The target is the small ribosomal subunit protein uS17: MSVRDIGIDVTKPAGTCSDAKCPFHGTLPVRGRVFKGEVISSLAAKSATVRWEFAQFVTKYERYARRNTKVVAYSPSCIGAKKGDIVRVAECRPLSKTKRFVVIEKVTAGEKK

The starting nanobody, numbered sequentially along its chain, is: QVQLQESGGGLVQPGGSLRLSCAASGDNIRLNNVGWYRQAPGHQRELVAVKMSYGKAYYTESVKGRFTISRDNARKMVYLQMNSLKPEDTAVYYCNADIIIKGDDDDDVYEYWGQGTQVTVSS

Folding the sequences together gives this model.
Amino acid sequence: MSVRDIGIDVTKPAGTCSDAKCPFHGTLPVRGRVFKGEVISSLAAKSATVRWEFAQFVTKYERYARRNTKVVAYSPSCIGAKKGDIVRVAECRPLSKTKRFVVIEKVTAGEKK
Amino acid sequence: QVQLQESGGGLVQPGGSLRLSCAASGDNIRLNNVGWYRQAPGHQRELVAVKMSYGKAYYTESVKGRFTISRDNARKMVYLQMNSLKPEDTAVYYCNADIIIKGDDDDDVYEYWGQGTQVTVSS
């Protein structure tokens, strides 16, 4: 049993991996923002593009406008996030130019289509 | 500081209903994604329901058709309507939300958890 405590209340992965970038089985620390999003792409190995939306108040028009944010997250194989899944992601150190988040939990499997 | 506080838990007979409420408090905050988890003794915390900011709700299979997650953005409330309760629904229920905190230059999002409310279903 070598699953690391990452300092966030999370359902620990049942599987194992040997990747140094895994927050549970390697040494990658996580801190900063945590949020839920939907996996919209998981084509690249150990990567997932995760989307979330929020309404941002636009003072000039005194109303909300929808904003979309996409992040590229490291996707540990022990979690196995796939397109359509809802996941929790946590901020981490930059792993590449665009990869600053890591998937820490699969919240629900998406519907297959 | 931002806090989530659950209420509405209690003891109920099988087949009964409960409505859980979760109030978010704090200055300059808005709800984004919201959810409910539960934890029974000896088990890991598990998802019950999540409602994404764009309106879609997801439920764990054992509660589909019986539980409904809803929200009131103006009052910063999250709800879980629990119908047809079964003994296996007995657990501590936790409110979970991604909270947007308005900043001077940009907004940030952080995850928060409530303290939990006990739901007990027994004859």

All structures and binding outcomes here are computed predictions, not measurements.

We begin with N96W, in the nanobody's CDR3, and predicted binding is reduced. The asparagine forms a hydrogen bond with the target's K36, whereas tryptophan only leans against that lysine. The binder's V50 also loses K36, and its Q44 lets go of the target's T11 and K12. New contacts elsewhere apparently fail to compensate, which suggests that a small polar group suits this spot. We keep the starting design as the parent sequence, and replace a parent only when a variant improves on it.

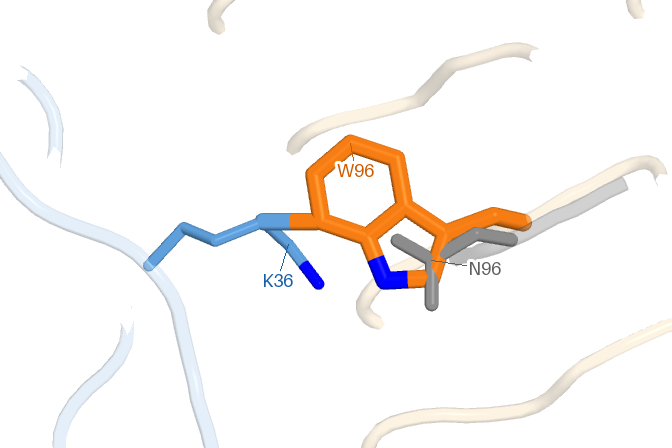
N96W beside the target's K36, with the old side chain in gray, the new one in orange and target residues in blue, as in all the close-ups. Throughout, dashed lines are the polar contacts of just the one model drawn; the text follows the consensus of the predictions, so the two can differ.

Next is M52W in CDR2, which makes predicted binding much weaker. The methionine lies against the target's G37 and I86, and with tryptophan there the complex can no longer be modelled reliably. A flexible chain can probably settle into a space that a broad, rigid ring cannot.

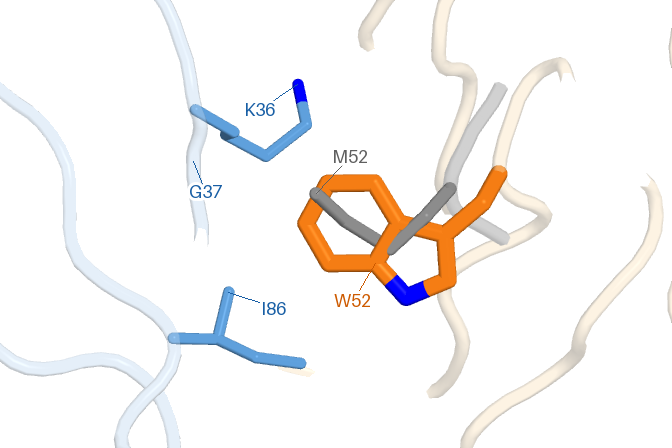
M52W with the target's K36, G37 and I86.

With S53N/D98Y, predicted binding is again sharply reduced. In the parent, CDR2's S53 hydrogen-bonds to the backbone of the target's E53. CDR3's D98 touches the target's F35 and holds K36 through both its backbone and its charge. The variant has no dependable placement. Losing the salt bridge is a plausible cause, but the two mutations arrive together.

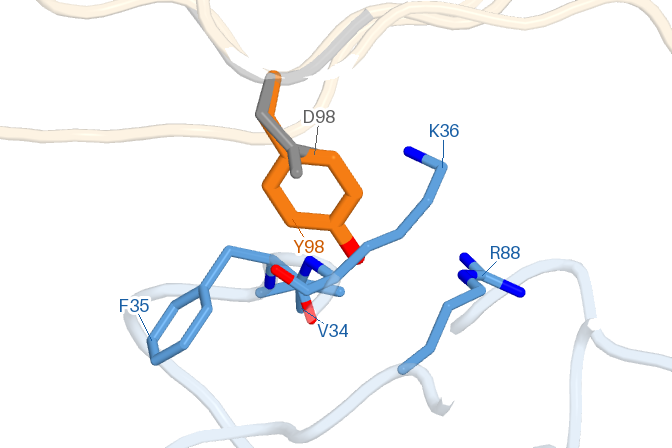
D98Y overlaid on the parent's pose, with the target's V34, F35, K36 and R88.

Y54I/N96Y also gives far weaker predicted binding. It removes the hydrogen bond from CDR2's Y54 to the target's E38, and the one from the binder's N96 to K36. The resulting complex is too uncertain to read. An aromatic ring at 96 may again be a poor fit, though either mutation could be responsible.

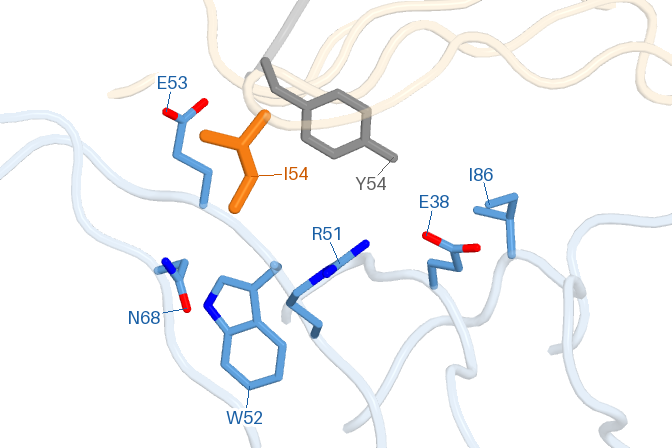
Y54I with the target's E38, R51, W52, E53, N68 and I86.

What about V109A, in CDR3? Predicted binding is essentially unchanged. Valine rests on the target's F35 and W52, and alanine keeps only W52, while the neighboring binder residue D108 picks up the target's R33. A smaller nonpolar side chain seems sufficient here, but with no gain we keep valine.

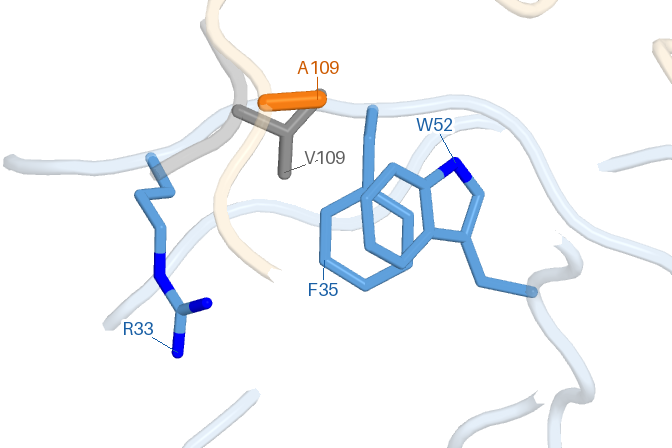
V109A with the target's R33, F35 and W52.

Now take D98G, for which predicted binding is greatly reduced. Glycine has no side chain to lie against the target's F35 or pair with K36, and no reliable complex emerges. This time the mutation stands alone, so we can infer that the aspartate is an anchor, although glycine may also loosen the loop.

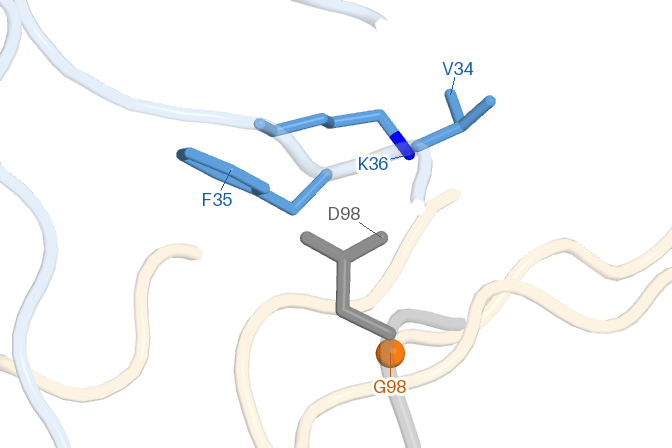
D98G with the target's V34, F35 and K36.

The variant M52Y/Y58W/V109W has much weaker predicted binding. All three mutations enlarge side chains already in contact: M52 with the target's G37 and I86, CDR2's Y58 with I86 and T108, and V109 with F35 and W52. Crowding is a reasonable guess, particularly after M52W, but the modelled arrangement is too doubtful to locate it.

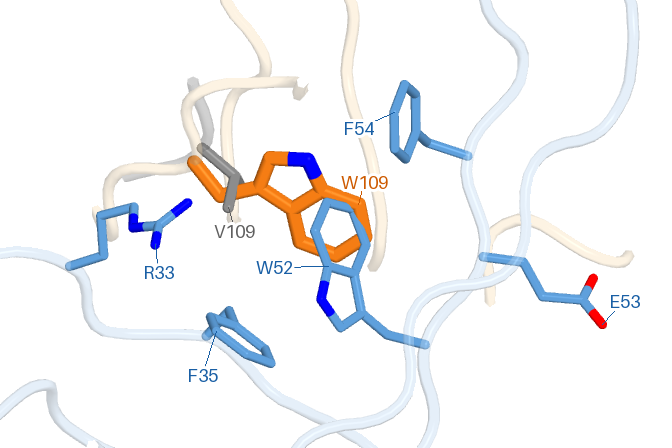
V109W overlaid on the parent's pose, with the target's R33, F35, W52, E53 and F54.

For N32D/E111K, predicted binding is strongly reduced. CDR1's N32 normally touches the target's W52 and hydrogen-bonds to the backbone of E53. CDR3's E111 pairs backbone to backbone with the target's V34 and forms a salt bridge with R88. Aspartate cannot donate a hydrogen bond as asparagine does, and lysine would bring a positive charge toward arginine. Either could explain why the variant finds no convincing position.

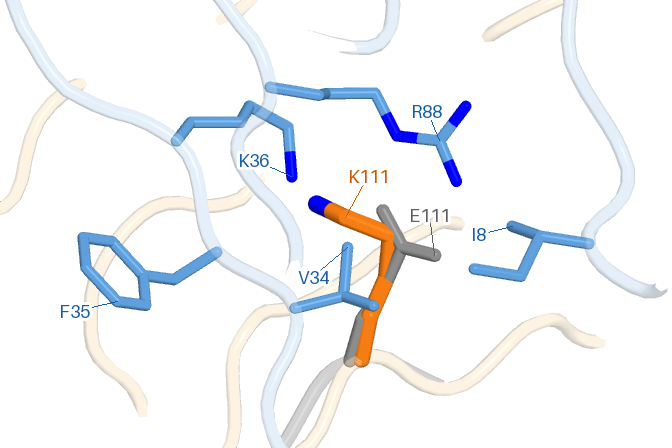
E111K overlaid on the parent's pose, with the target's I8, V34, F35, K36 and R88.

I100T/Y110F, both in CDR3, leaves predicted binding about the same. Threonine gives up the isoleucine's contact with the target's F54, while phenylalanine lies against R33 just as tyrosine does. Neither that F54 contact nor the tyrosine hydroxyl appears essential, and the parent sequence stays.

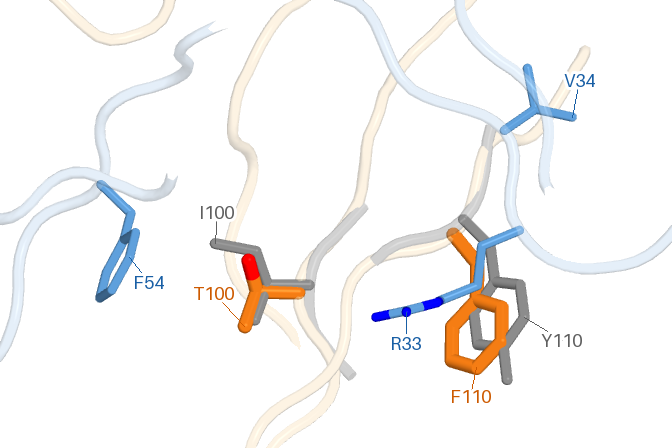
I100T and Y110F with the target's R33, V34 and F54.

Then comes A57P/K102E, and predicted binding is far weaker, with no trustworthy complex. Neither binder residue touches the target consistently in the parent, so contacts do not explain this. Proline might distort CDR2, or glutamate might unsettle a CDR3 already rich in aspartates.

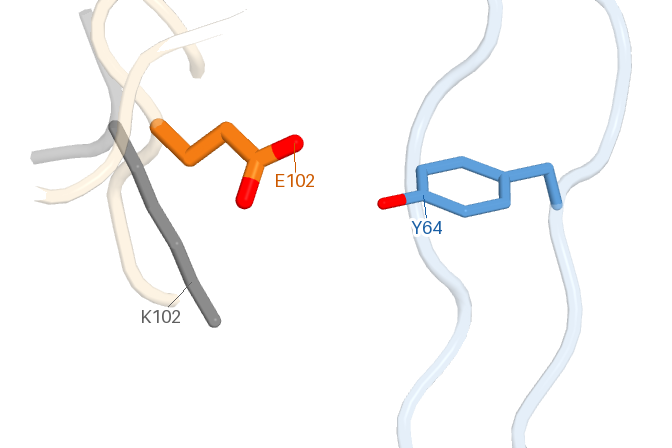
K102E overlaid on the parent's pose, with the target's Y64.

With D107Q, in that CDR3 aspartate stretch, predicted binding is improved. The aspartate only grazes the target's F54 and Q56, and glutamine only brushes R33. Meanwhile the binder's M52 shifts from the target's G37 to K36, and its I100 leaves F54. These contacts offer no clear explanation, though removing a charge from such an acidic loop may help. This variant becomes the parent sequence.

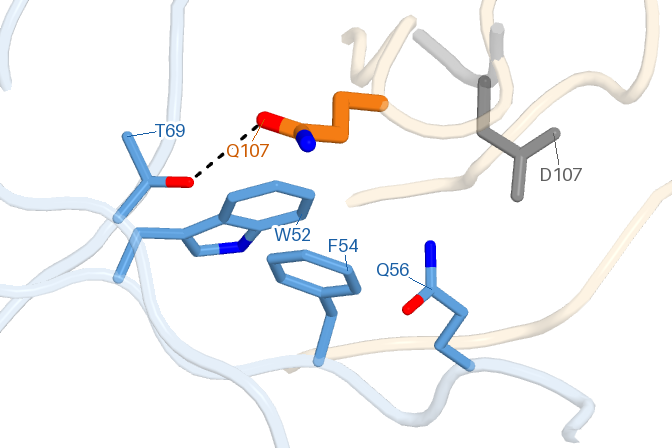
D107Q with the target's W52, F54, Q56 and T69.

On this new parent, N33F/Y58H/E111Y greatly reduces predicted binding. CDR1's N33 loses the amide that hydrogen-bonds to the backbone of the target's K36. Position 58 gets a more polar ring beside the target's I86 and T108, and position 111 loses the charge that pairs with R88. The modelled complex is unreliable, and we cannot divide the blame.

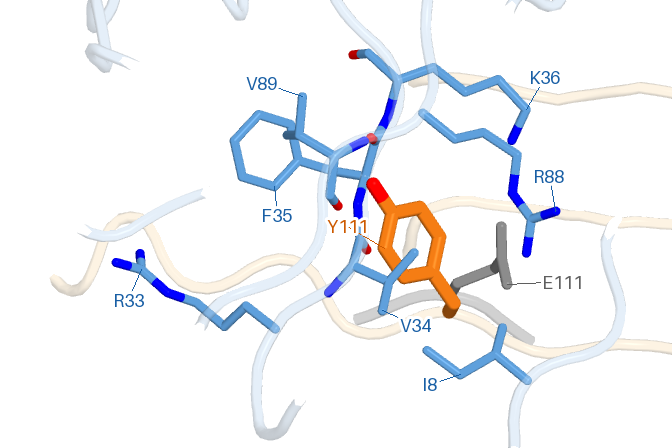
E111Y overlaid on the parent's pose, with the target's I8, R33, V34, F35, K36, R88 and V89.

Predicted binding is effectively unchanged by Y54L/D106P. In this parent the tyrosine rests on the target's E53. Leucine adds F54 and R66, including a hydrogen bond from its backbone to R66. Proline, in CDR3, reaches the target's W52 and F54, where aspartate only skims Q56. However, the binder's S53 loses its hydrogen bond to the E53 backbone. More contact is not automatically an advantage, and we leave both mutations behind.

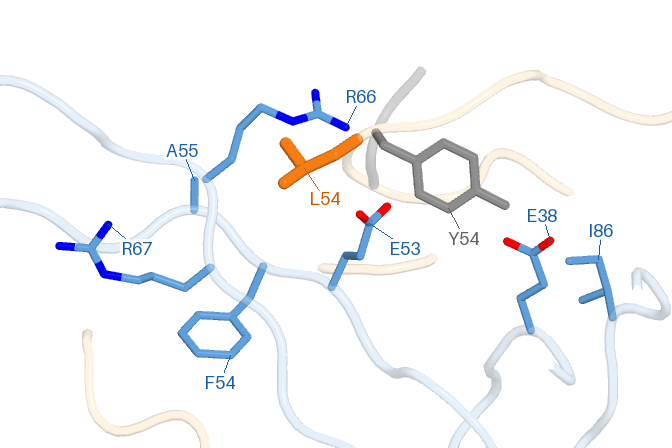
Y54L with the target's E38, E53, F54, A55, R66, R67 and I86.

S53L/Q107I gives stronger predicted binding. Leucine trades the serine's hydrogen bond for contact with the target's F54. Isoleucine settles against the target's W52, F54 and Q56, where glutamine had only a glancing contact with R33. Elsewhere, the binder's V50 reaches the target's V107, its M52 regains G37, and its K56 pairs with the target's E111. Covering the aromatic patch with nonpolar side chains probably helps, although we cannot credit either mutation alone. Both enter the parent sequence.

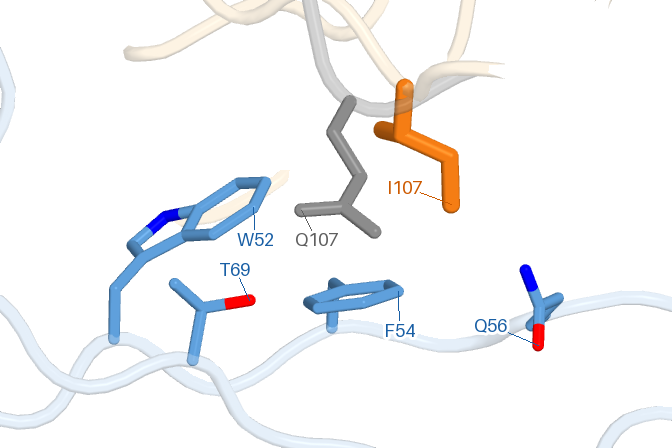
Q107I with the target's W52, F54, Q56 and T69.

For Y58Q/D106F/E111Q, predicted binding is improved. Q58 replaces the tyrosine's packing with a hydrogen bond to the target's T108, and position 106 has no lasting contact before or after. Q111 keeps the backbone pairing with the target's V34, exchanges the R88 salt bridge for a hydrogen bond, and also bonds to the backbone of D9. The binder's Y37 and N96 now hydrogen-bond to R88 too, and its V109 pairs with the V34 backbone. This network seems to outweigh a few losses, including the salt bridge from the binder's K56. We carry all three mutations forward.

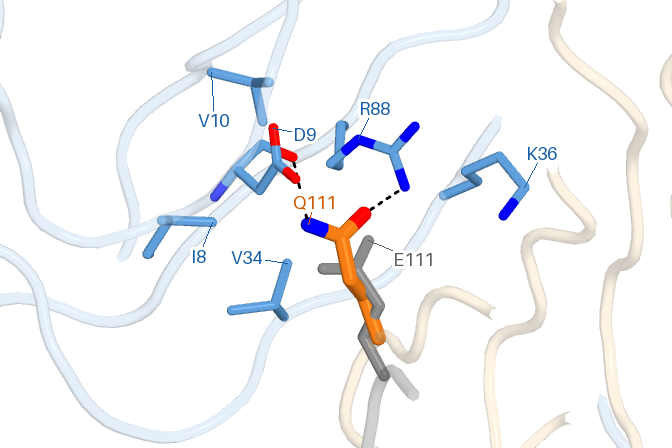
E111Q with the target's I8, D9, V10, V34, K36 and R88.

Y54S/Q111E makes predicted binding much weaker. The tyrosine by now lies against the target's E53, F54 and R66, and serine is left with only faint contact to E53 and R66. Glutamate restores the R88 salt bridge but loses the bond to the target's D9 backbone, and the binder's Y37 and N96 release R88. This is consistent with a neutral amide supporting the network better, but the smaller side chain at 54 could matter as well.

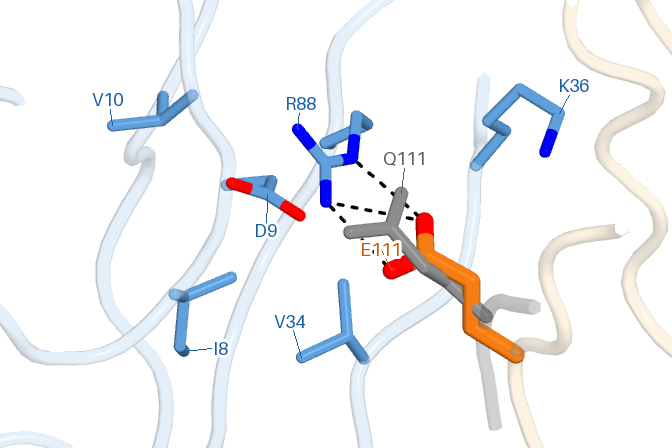
Q111E with the target's I8, D9, V10, V34, K36 and R88.

With R30E/Y54M, predicted binding is heavily reduced, and the nanobody cannot be placed with any assurance. CDR1's R30 hydrogen-bonds to the backbone of the target's A55 and lies against Y64, and glutamate is shorter and cannot donate that bond. Methionine removes the ring beside the target's E53, F54 and R66. Since leucine was tolerated at 54 in an earlier variant, the charge reversal is the likelier suspect, though it is not tested alone.

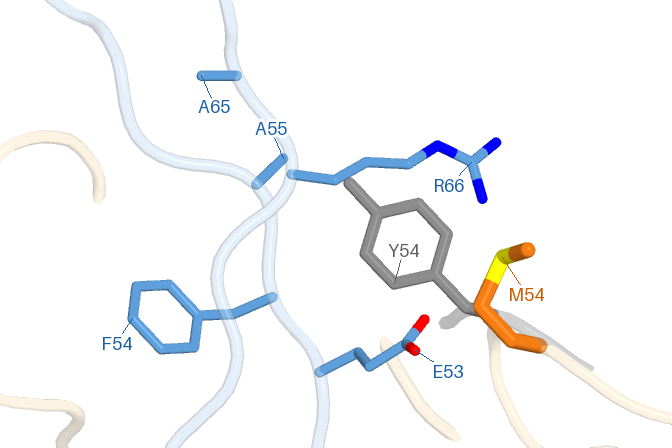
Y54M with the target's E53, F54, A55, A65 and R66.

V109T, despite its similar shape, gives far weaker predicted binding. Threonine keeps the target's F35 but loses W52 and the backbone pairing with V34. The binder's N32 also loses a hydrogen bond to W52, its N33 stops leaning on K36, and its Y37 releases R88. Alanine was tolerated here in the starting design, so the trouble is probably a polar hydroxyl in an aromatic setting, although the parents differ. Valine stays.

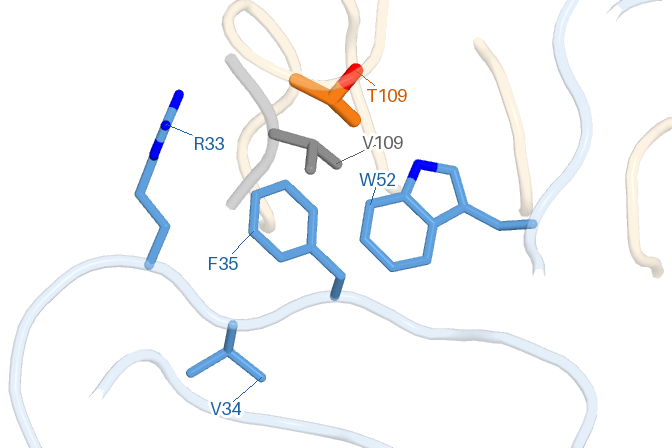
V109T with the target's R33, V34, F35 and W52.

The best design overall therefore carries S53L/Y58Q/D106F/D107I/E111Q. Its predicted binding is much stronger than that of the starting nanobody, and its interface is modelled with confidence.

Here is its sequence: QVQLQESGGGLVQPGGSLRLSCAASGDNIRLNNVGWYRQAPGHQRELVAVKMLYGKAQYTESVKGRFTISRDNARKMVYLQMNSLKPEDTAVYYCNADIIIKGDDFIDVYQYWGQGTQVTVSS

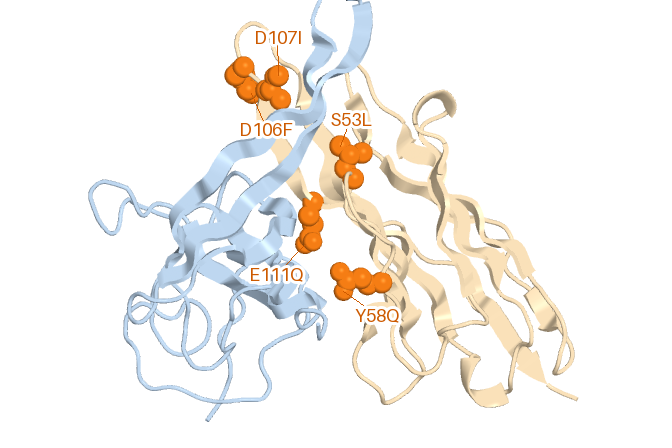
The final complex, with the target in pale blue, the binder in pale orange and the side chains that differ from the start as orange spheres.

So what does uS17 want from a binder? The predictions favor polar partners along the target's V34 to K36 strand and at neighboring R88. That means aspartate at binder position 98 and small amides at 33 and 96 for K36, with backbone pairing from 109 and 111 to V34. The best design meets R88 with hydrogen bonds from Q111, N96 and Y37, and the target's D9 with R45, Q111 and W113. It also keeps the binder's R30 and N32 bonded to the target's backbone at A55 and E53, and Q58 bonded to T108.

Around the target's F35, W52 and F54, the predictions favor nonpolar side chains: a small one at binder position 109, leucine at 53 together with isoleucine at 107, and a sizeable residue such as tyrosine at 54. Flexible methionine suits position 52, beside the target's G37 and I86. They argue against bulky rings at 52 and 96, removing the aspartate at 98, and threonine at 109. Charge reversals at 30, 102 and 111 also look risky, though each appears only alongside another mutation.